Side-chain edits in a nanobody designed against a RusA family endodeoxyribonuclease

The target was a RusA family crossover junction endodeoxyribonuclease from Cyanophyceae, or possibly one domain of it. The site centred on a β-strand near its C-terminus and a neighbouring helix. All structures and binding effects described here were computed, not measured.

Target sequence: MTVRQEAEKYWLSEQKATTGFVMLQVTYFYDAIAIDVDNIVKPIQDAIIGLAYVDDDQITDVLVRKRNLSSNFRIENMTSTLAEGFSRGNEFLHIVVTDAPDQEVLI

Starting nanobody: QVQLVESGGGLVQAGGSLRLSCAASRRTFPIDERAWFRQAPGKEREFVAKIGIGSDTTTYGDSVKGRFTISRDKGKNTVYLQMDSLKPEDTAVYYCAAVRIFTFSSILIEIEYWGQGTQVTVSS

Here is the predicted structure of the unmutated complex.
Amino acid sequence: MTVRQEAEKYWLSEQKATTGFVMLQVTYFYDAIAIDVDNIVKPIQDAIIGLAYVDDDQITDVLVRKRNLSSNFRIENMTSTLAEGFSRGNEFLHIVVTDAPDQEVLI
Amino acid sequence: QVQLVESGGGLVQAGGSLRLSCAASRRTFPIDERAWFRQAPGKEREFVAKIGIGSDTTTYGDSVKGRFTISRDKGKNTVYLQMDSLKPEDTAVYYCAAVRIFTFSSILIEIEYWGQGTQVTVSS
């Protein structure tokens, strides 16, 4: 079952999220052996585009990282979804879609 | 598209109170959490309070716990932040947020919507 198929099950009755620019943040919390970071970005973008954002042009920023689930983390902002992910004890993907940063600022 | 509009900000003396409101647009879809954040000049955005929609479970940042109260009006898609015992360090732009959460299998997705903010200034 693909990420898009999973997302579509939940988004069938949804309004569009936004028509403006967005940022995508993906954290892959792996258990034993992780796949390469490059291999997780494209499938996630494809799954989200049709449900939320119409095409790649709306995504201006992508942050992708992988972290070993058995590591000790200092977490500055523990969201409800992140806490749920950790409580499961298995690998998971945490995906945040939010407004794009100021397009005139480069960090 | 969800639109969030904050109101109720302003100037108040230390020790005073303010109540912020955050109205969501009439074209609403399921939202799982509503929250308040704030950002003072030169500082990072700071979590203030959140409320789970449905559960009404509330969570507060350490710096405001005991002084601020988040609540909602179920019928009007409006959340409030009651701010009591205000201090000069509470001076900031206050932002409301709405979060749609999708949880399936090993995939957890948050979609965040933000308001434009309302200024709160606490004078000594």

Numbering is sequential along each chain rather than by an antibody scheme, and residues belong to the nanobody unless assigned to the target. In the starting model, CDR3 residues S106, L108, E110 and E112 paired with the target strand through backbone hydrogen bonds. Each design was made from and compared with the reference, the best design up to that point.

Design 1, S105R+L108N+Y113N, was strongly disfavored by the calculation and gave no reliable complex. L108 had rested against target T81, E84, G85 and F92, S105 had a backbone hydrogen bond to target R88, and Y113 was peripheral. A polar asparagine between helix and strand may have been costly, although no edit was tested alone.

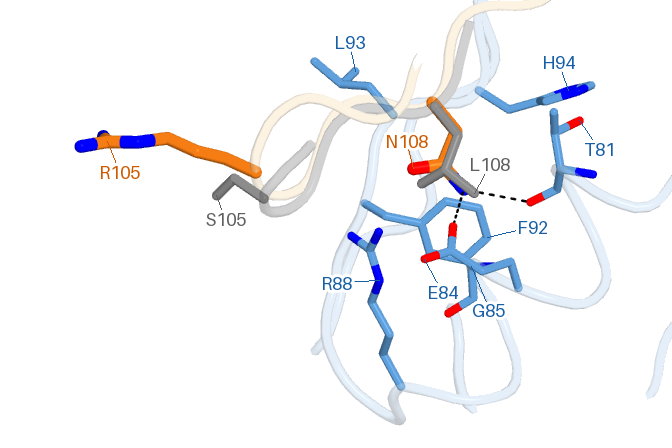
L108N and S105R near target E84, R88 and F92, with old side chains gray, new ones orange and target residues blue. Only one of the repeated predictions is pictured each time, with dashes for its possible hydrogen bonds; some don't hold up in repeat predictions, and the text doesn't count them.

Design 2, I107F+I111Y, came out far behind in the prediction, with an uncertain binding mode. The isoleucines had contacted target V3 and V97, respectively. These contacts did not reveal which ring, if either alone, was poorly tolerated.

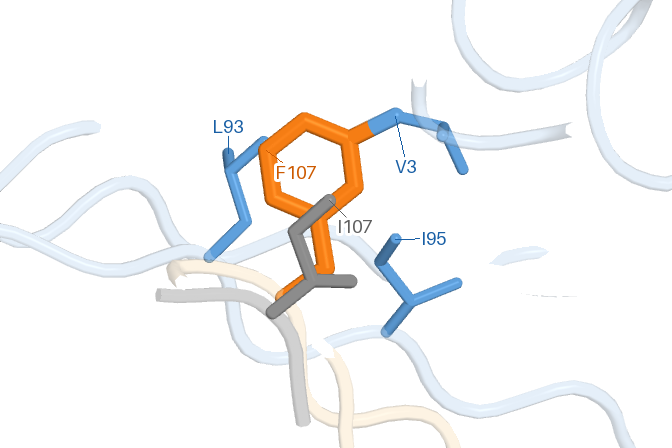
I107F beside target V3, L93 and I95.

Design 3, S106G+I107T+I109V, was much less likely to bind, by the model, and could not be placed reliably. The original residues had lain against target F92, V3 and I95, respectively. Smaller side chains and a flexible glycine plausibly undermined the strand pairing.

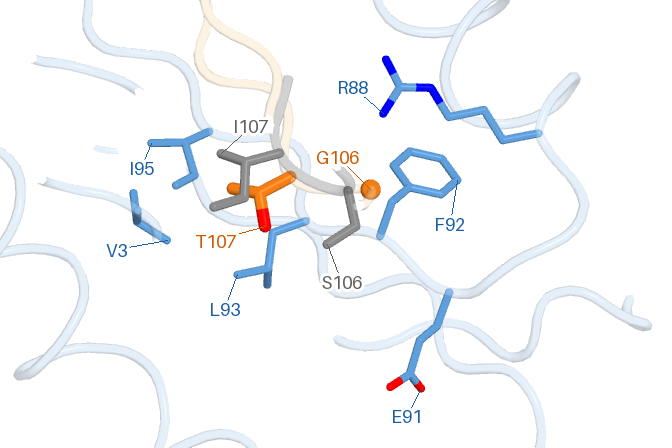
I107T and S106G near target V3, F92 and L93.

Design 4, F102P+L108I, was predicted to be highly deleterious and yielded no dependable structure. F102 had contacted target Y10 and W11, while L108 had sat between helix and strand. Proline may have distorted the loop, or β-branched isoleucine may have fitted that space poorly.

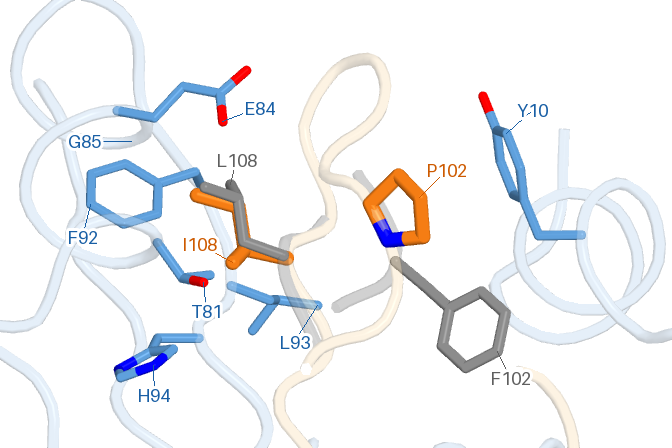
L108I and F102P with target Y10, G85 and F92.

Design 5, F29D+L108F, was favored by the calculation and became the reference. F108 kept the backbone bonds to target L93 and I95 and the packing against target E84, G85 and F92, while exchanging target T81 for R88. F29 in CDR1 had only grazed the target, and D29 made no lasting contact. The ring may have suited the helix surface, but its contribution was not isolated.

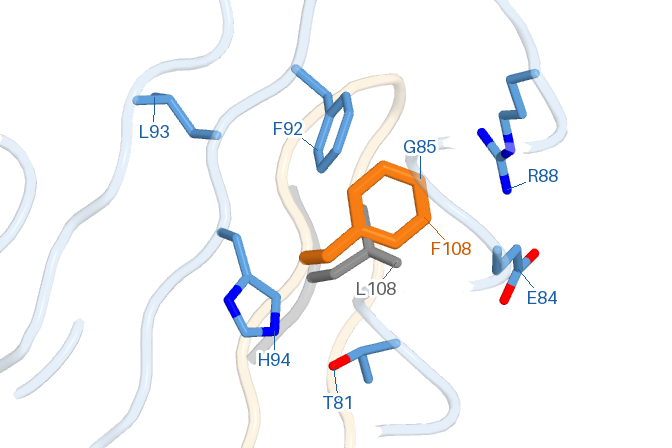
L108F among target E84, G85, R88 and F92.

Design 6, R26L+S106R+Y113G, fell far behind in the prediction, with no credible placement. R26 had hydrogen-bonded to target Q15, S106 had adjoined target F92, and Y113 had lacked a stable partner. Loss of that hydrogen bond or crowding by the long arginine could have contributed.

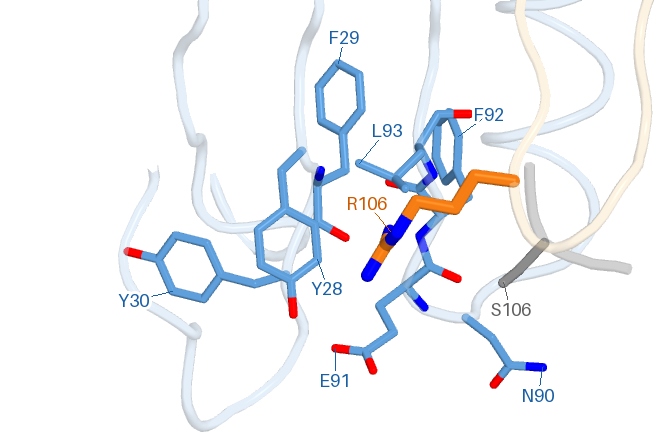
S106R, superimposed on the earlier design's pose, near target Y30, E91 and F92.

Design 7, F102I+T103R+S106N, came out ahead in the prediction, and all three edits were carried forward. Whereas T103 had merely brushed target R88, R103 formed a salt bridge with target E84. N106 retained the serine's contacts and added a hydrogen bond to the backbone of target E91. Position 102 touched target L51 both before and after, so the new polar interactions seemed the likelier explanation.

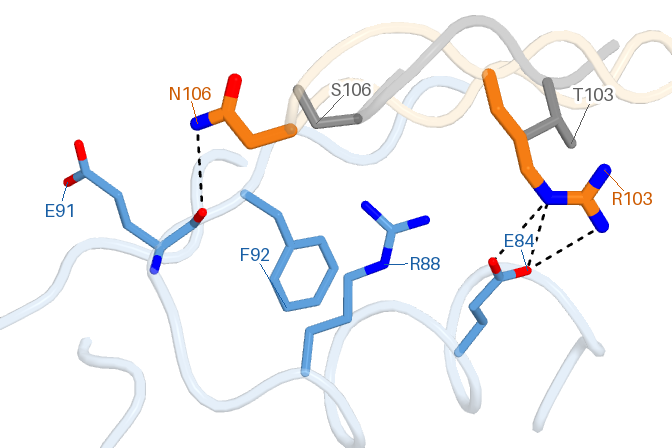
S106N and T103R with target E84, R88, E91 and F92.

Design 8, R103Y+F108G, was disfavored by the calculation. Y103 spread across the helix and hydrogen-bonded to the backbone of target G85, but gave up the salt bridge. G108 preserved the strand pairing while losing all side-chain packing. The tyrosine's new contacts apparently did not compensate.

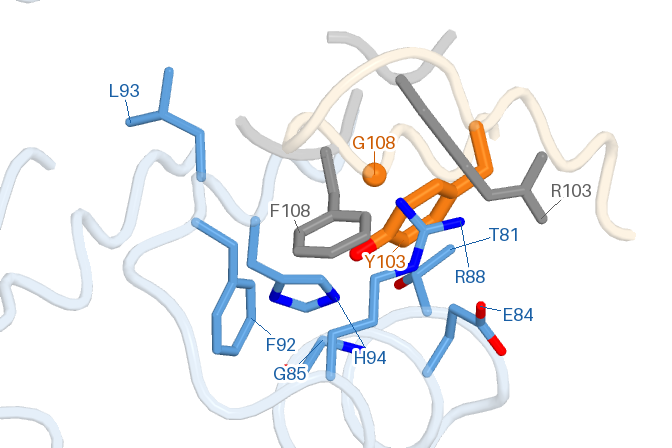
F108G and R103Y near target E84, G85, R88 and F92.

Design 9, K50S+F108Y+E112G, was predicted to be strongly deleterious. G112 kept its backbone pairing but lost packing against target V96 and T98 and a hydrogen bond to the latter. Y108 retained most of the ring's contacts and hydrogen-bonded to target R88, while K50 in CDR2 had been marginal. The glycine was a plausible cause, though the added hydroxyl could not be excluded.

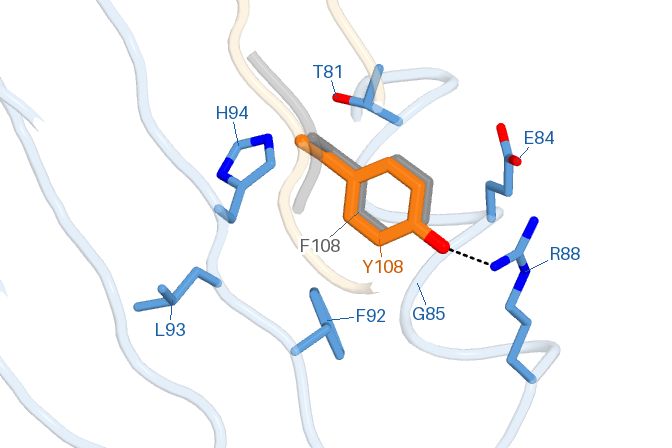
F108Y among target T81, R88 and F92.

Design 10, I107W+E112Y, was more likely to bind, by the model, and became the reference. I107 had by then contacted only target L93, whereas W107 reached target I44, A47, L93 and I95, a hydrophobic patch suited to a broad indole ring. Y112 still lay against target V96 and T98, without the glutamate's side-chain hydrogen bond. Framework R45 also gained a salt bridge with target D99, so the benefit may have had several sources.

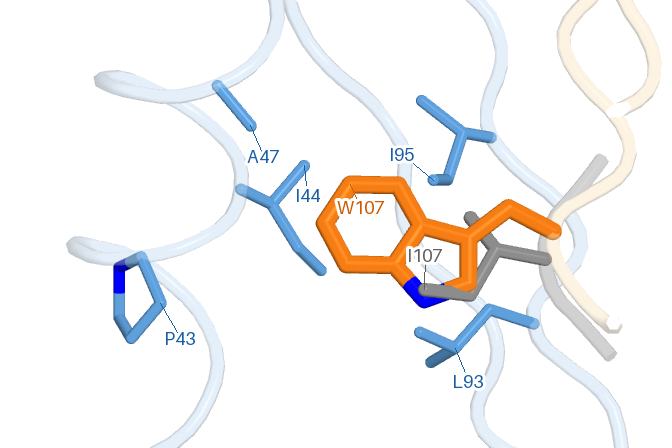
I107W with target P43, I44, A47, L93 and I95.

Design 11, W107I+F108L+Y112E, came out behind in the prediction. Restoring these starting residues recovered the hydrogen bond from position 112 to target T98, but confined position 107 to target L93. The R45 salt bridge and hydrogen bonds to target E91 and H94 also disappeared. This was consistent with a benefit from covering the hydrophobic patch.

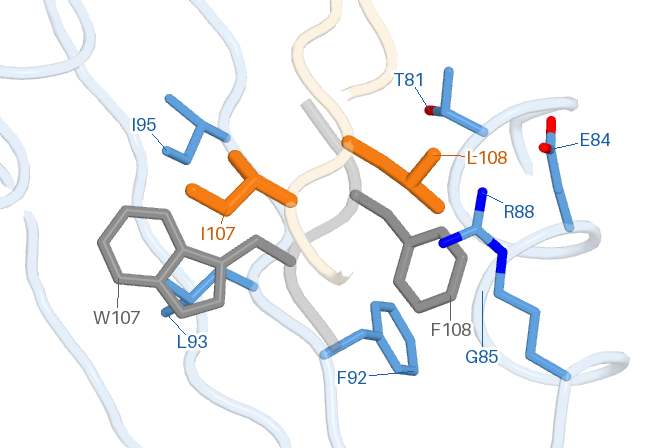
F108L and W107I near target G85, F92, L93 and I95.

Design 12, P30L+R103K, was predicted to be about neutral and was not adopted. K103 preserved the salt bridge with target E84, suggesting that either positive side chain could serve. L30 reached target E14, where proline had made no consistent contact, without evident benefit.

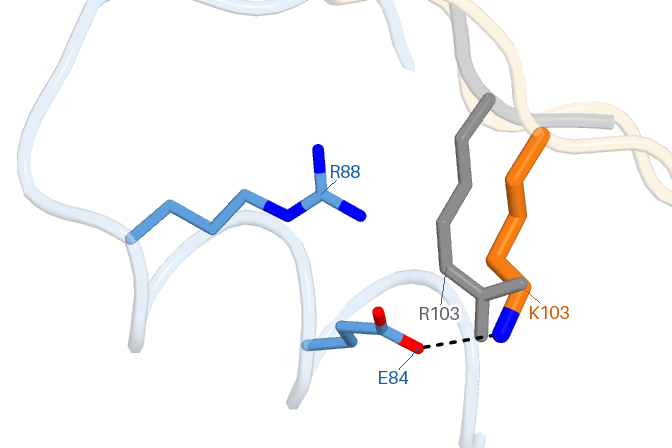
R103K beside target E84 and R88.

Design 13, N106G+W107L, was less likely to bind, by the model. G106 lost the hydrogen bond to target E91 and packing against target F92. L107 held target L93 and I95 but fell short of target I44 and A47. Either loss could have mattered, even with the backbone pairing intact.

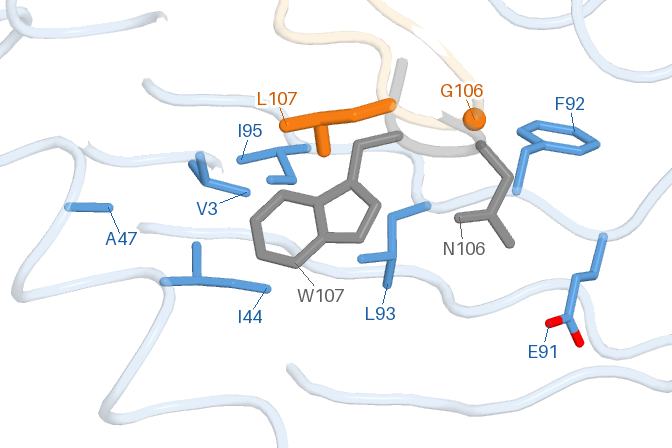
W107L and N106G with target I44, A47, E91 and F92.

Design 14, F108W+E110Q+I111M, was heavily disfavored by the calculation. E110 had hydrogen-bonded to target T79, T81 and H94, and of these bonds Q110 kept only that to target T81. W108 added contact with target T81, and M111 touched target A52 and V97 as isoleucine had. Loss of the carboxylate, an acceptor for both threonine and histidine donors, offered the clearest explanation, although the other edits might have added strain.

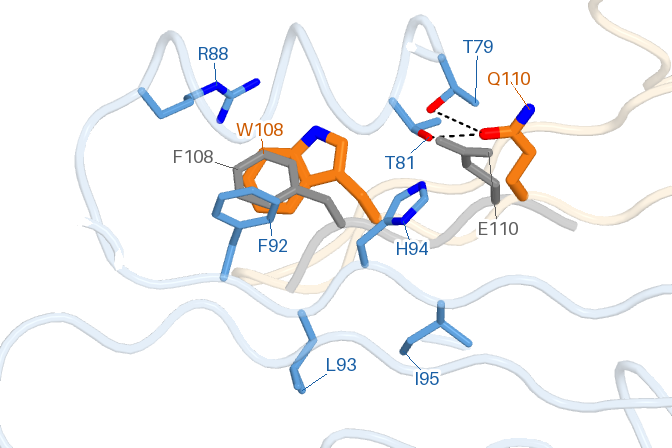
F108W and E110Q near target T79, T81, F92 and H94.

Design 15, K50H+F108L, came out roughly level in the prediction, leaving the reference unchanged. L108 contacted target T81, E84 and F92 but no longer target G85 or R88, and H50 lost the lysine's faint contacts. Leucine thus appeared an adequate substitute for the ring in this setting.

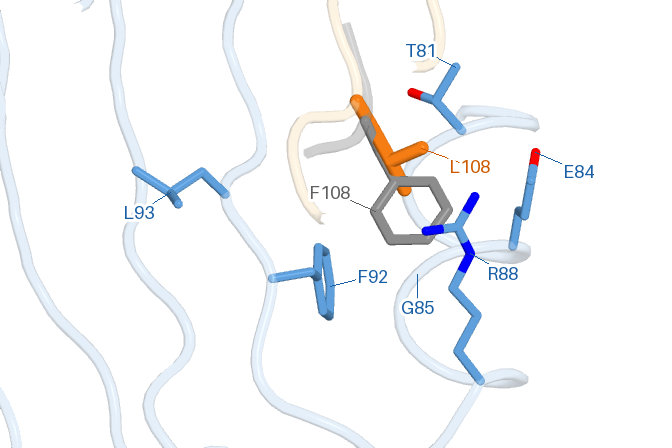
F108L among target T81, E84, R88 and F92.

Design 16, K50I+I101A+R103K, was neither favored nor disfavored by the calculation and was not kept. Position 50 remained peripheral, A101 still touched target T81, and K103 again paired with target E84. E110 lost its hydrogen bond to target T81 while E33 gained packing against target T79 and S80, changes that may have offset each other.

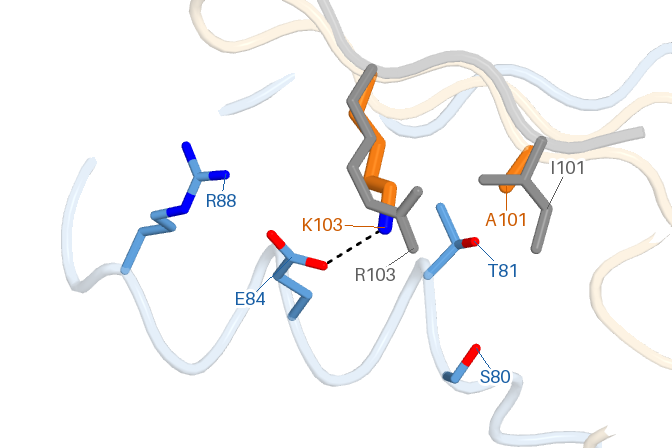
R103K and I101A with target S80, T81, E84 and R88.

The best overall was design 10, which carried F29D+F102I+T103R+S106N+I107W+L108F+E112Y. It came out far ahead of the start in the prediction, with a confidently modelled interface.

Final nanobody: QVQLVESGGGLVQAGGSLRLSCAASRRTDPIDERAWFRQAPGKEREFVAKIGIGSDTTTYGDSVKGRFTISRDKGKNTVYLQMDSLKPEDTAVYYCAAVRIIRFSNWFIEIYYWGQGTQVTVSS

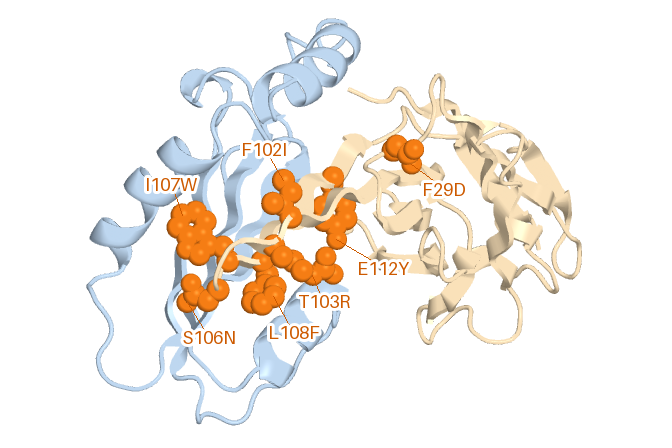
The final complex, with the target pale blue, the nanobody pale orange and side chains differing from the start as orange spheres.

Taken together, the predictions favored a CDR3 that paired with target L93, I95 and V97 through the backbone of positions 106, 108, 110 and 112. Because edits came in groups, individual preferences remained inferences. These were asparagine at 106 for the backbone of target E91, tryptophan at 107 for the hydrophobic patch, phenylalanine or leucine at 108 against target F92, and glutamate at 110 for target T79, T81 and H94. Support came from arginine or lysine at 103 opposite target E84, isoleucines at 109 and 111, and a side chain such as tyrosine at 112 covering target V96 and T98. The predictions argued against designs with glycine at 106, 108 or 112, arginine at 106, smaller replacements for W107, asparagine or isoleucine at 108, or an amide in place of the E110 carboxylate.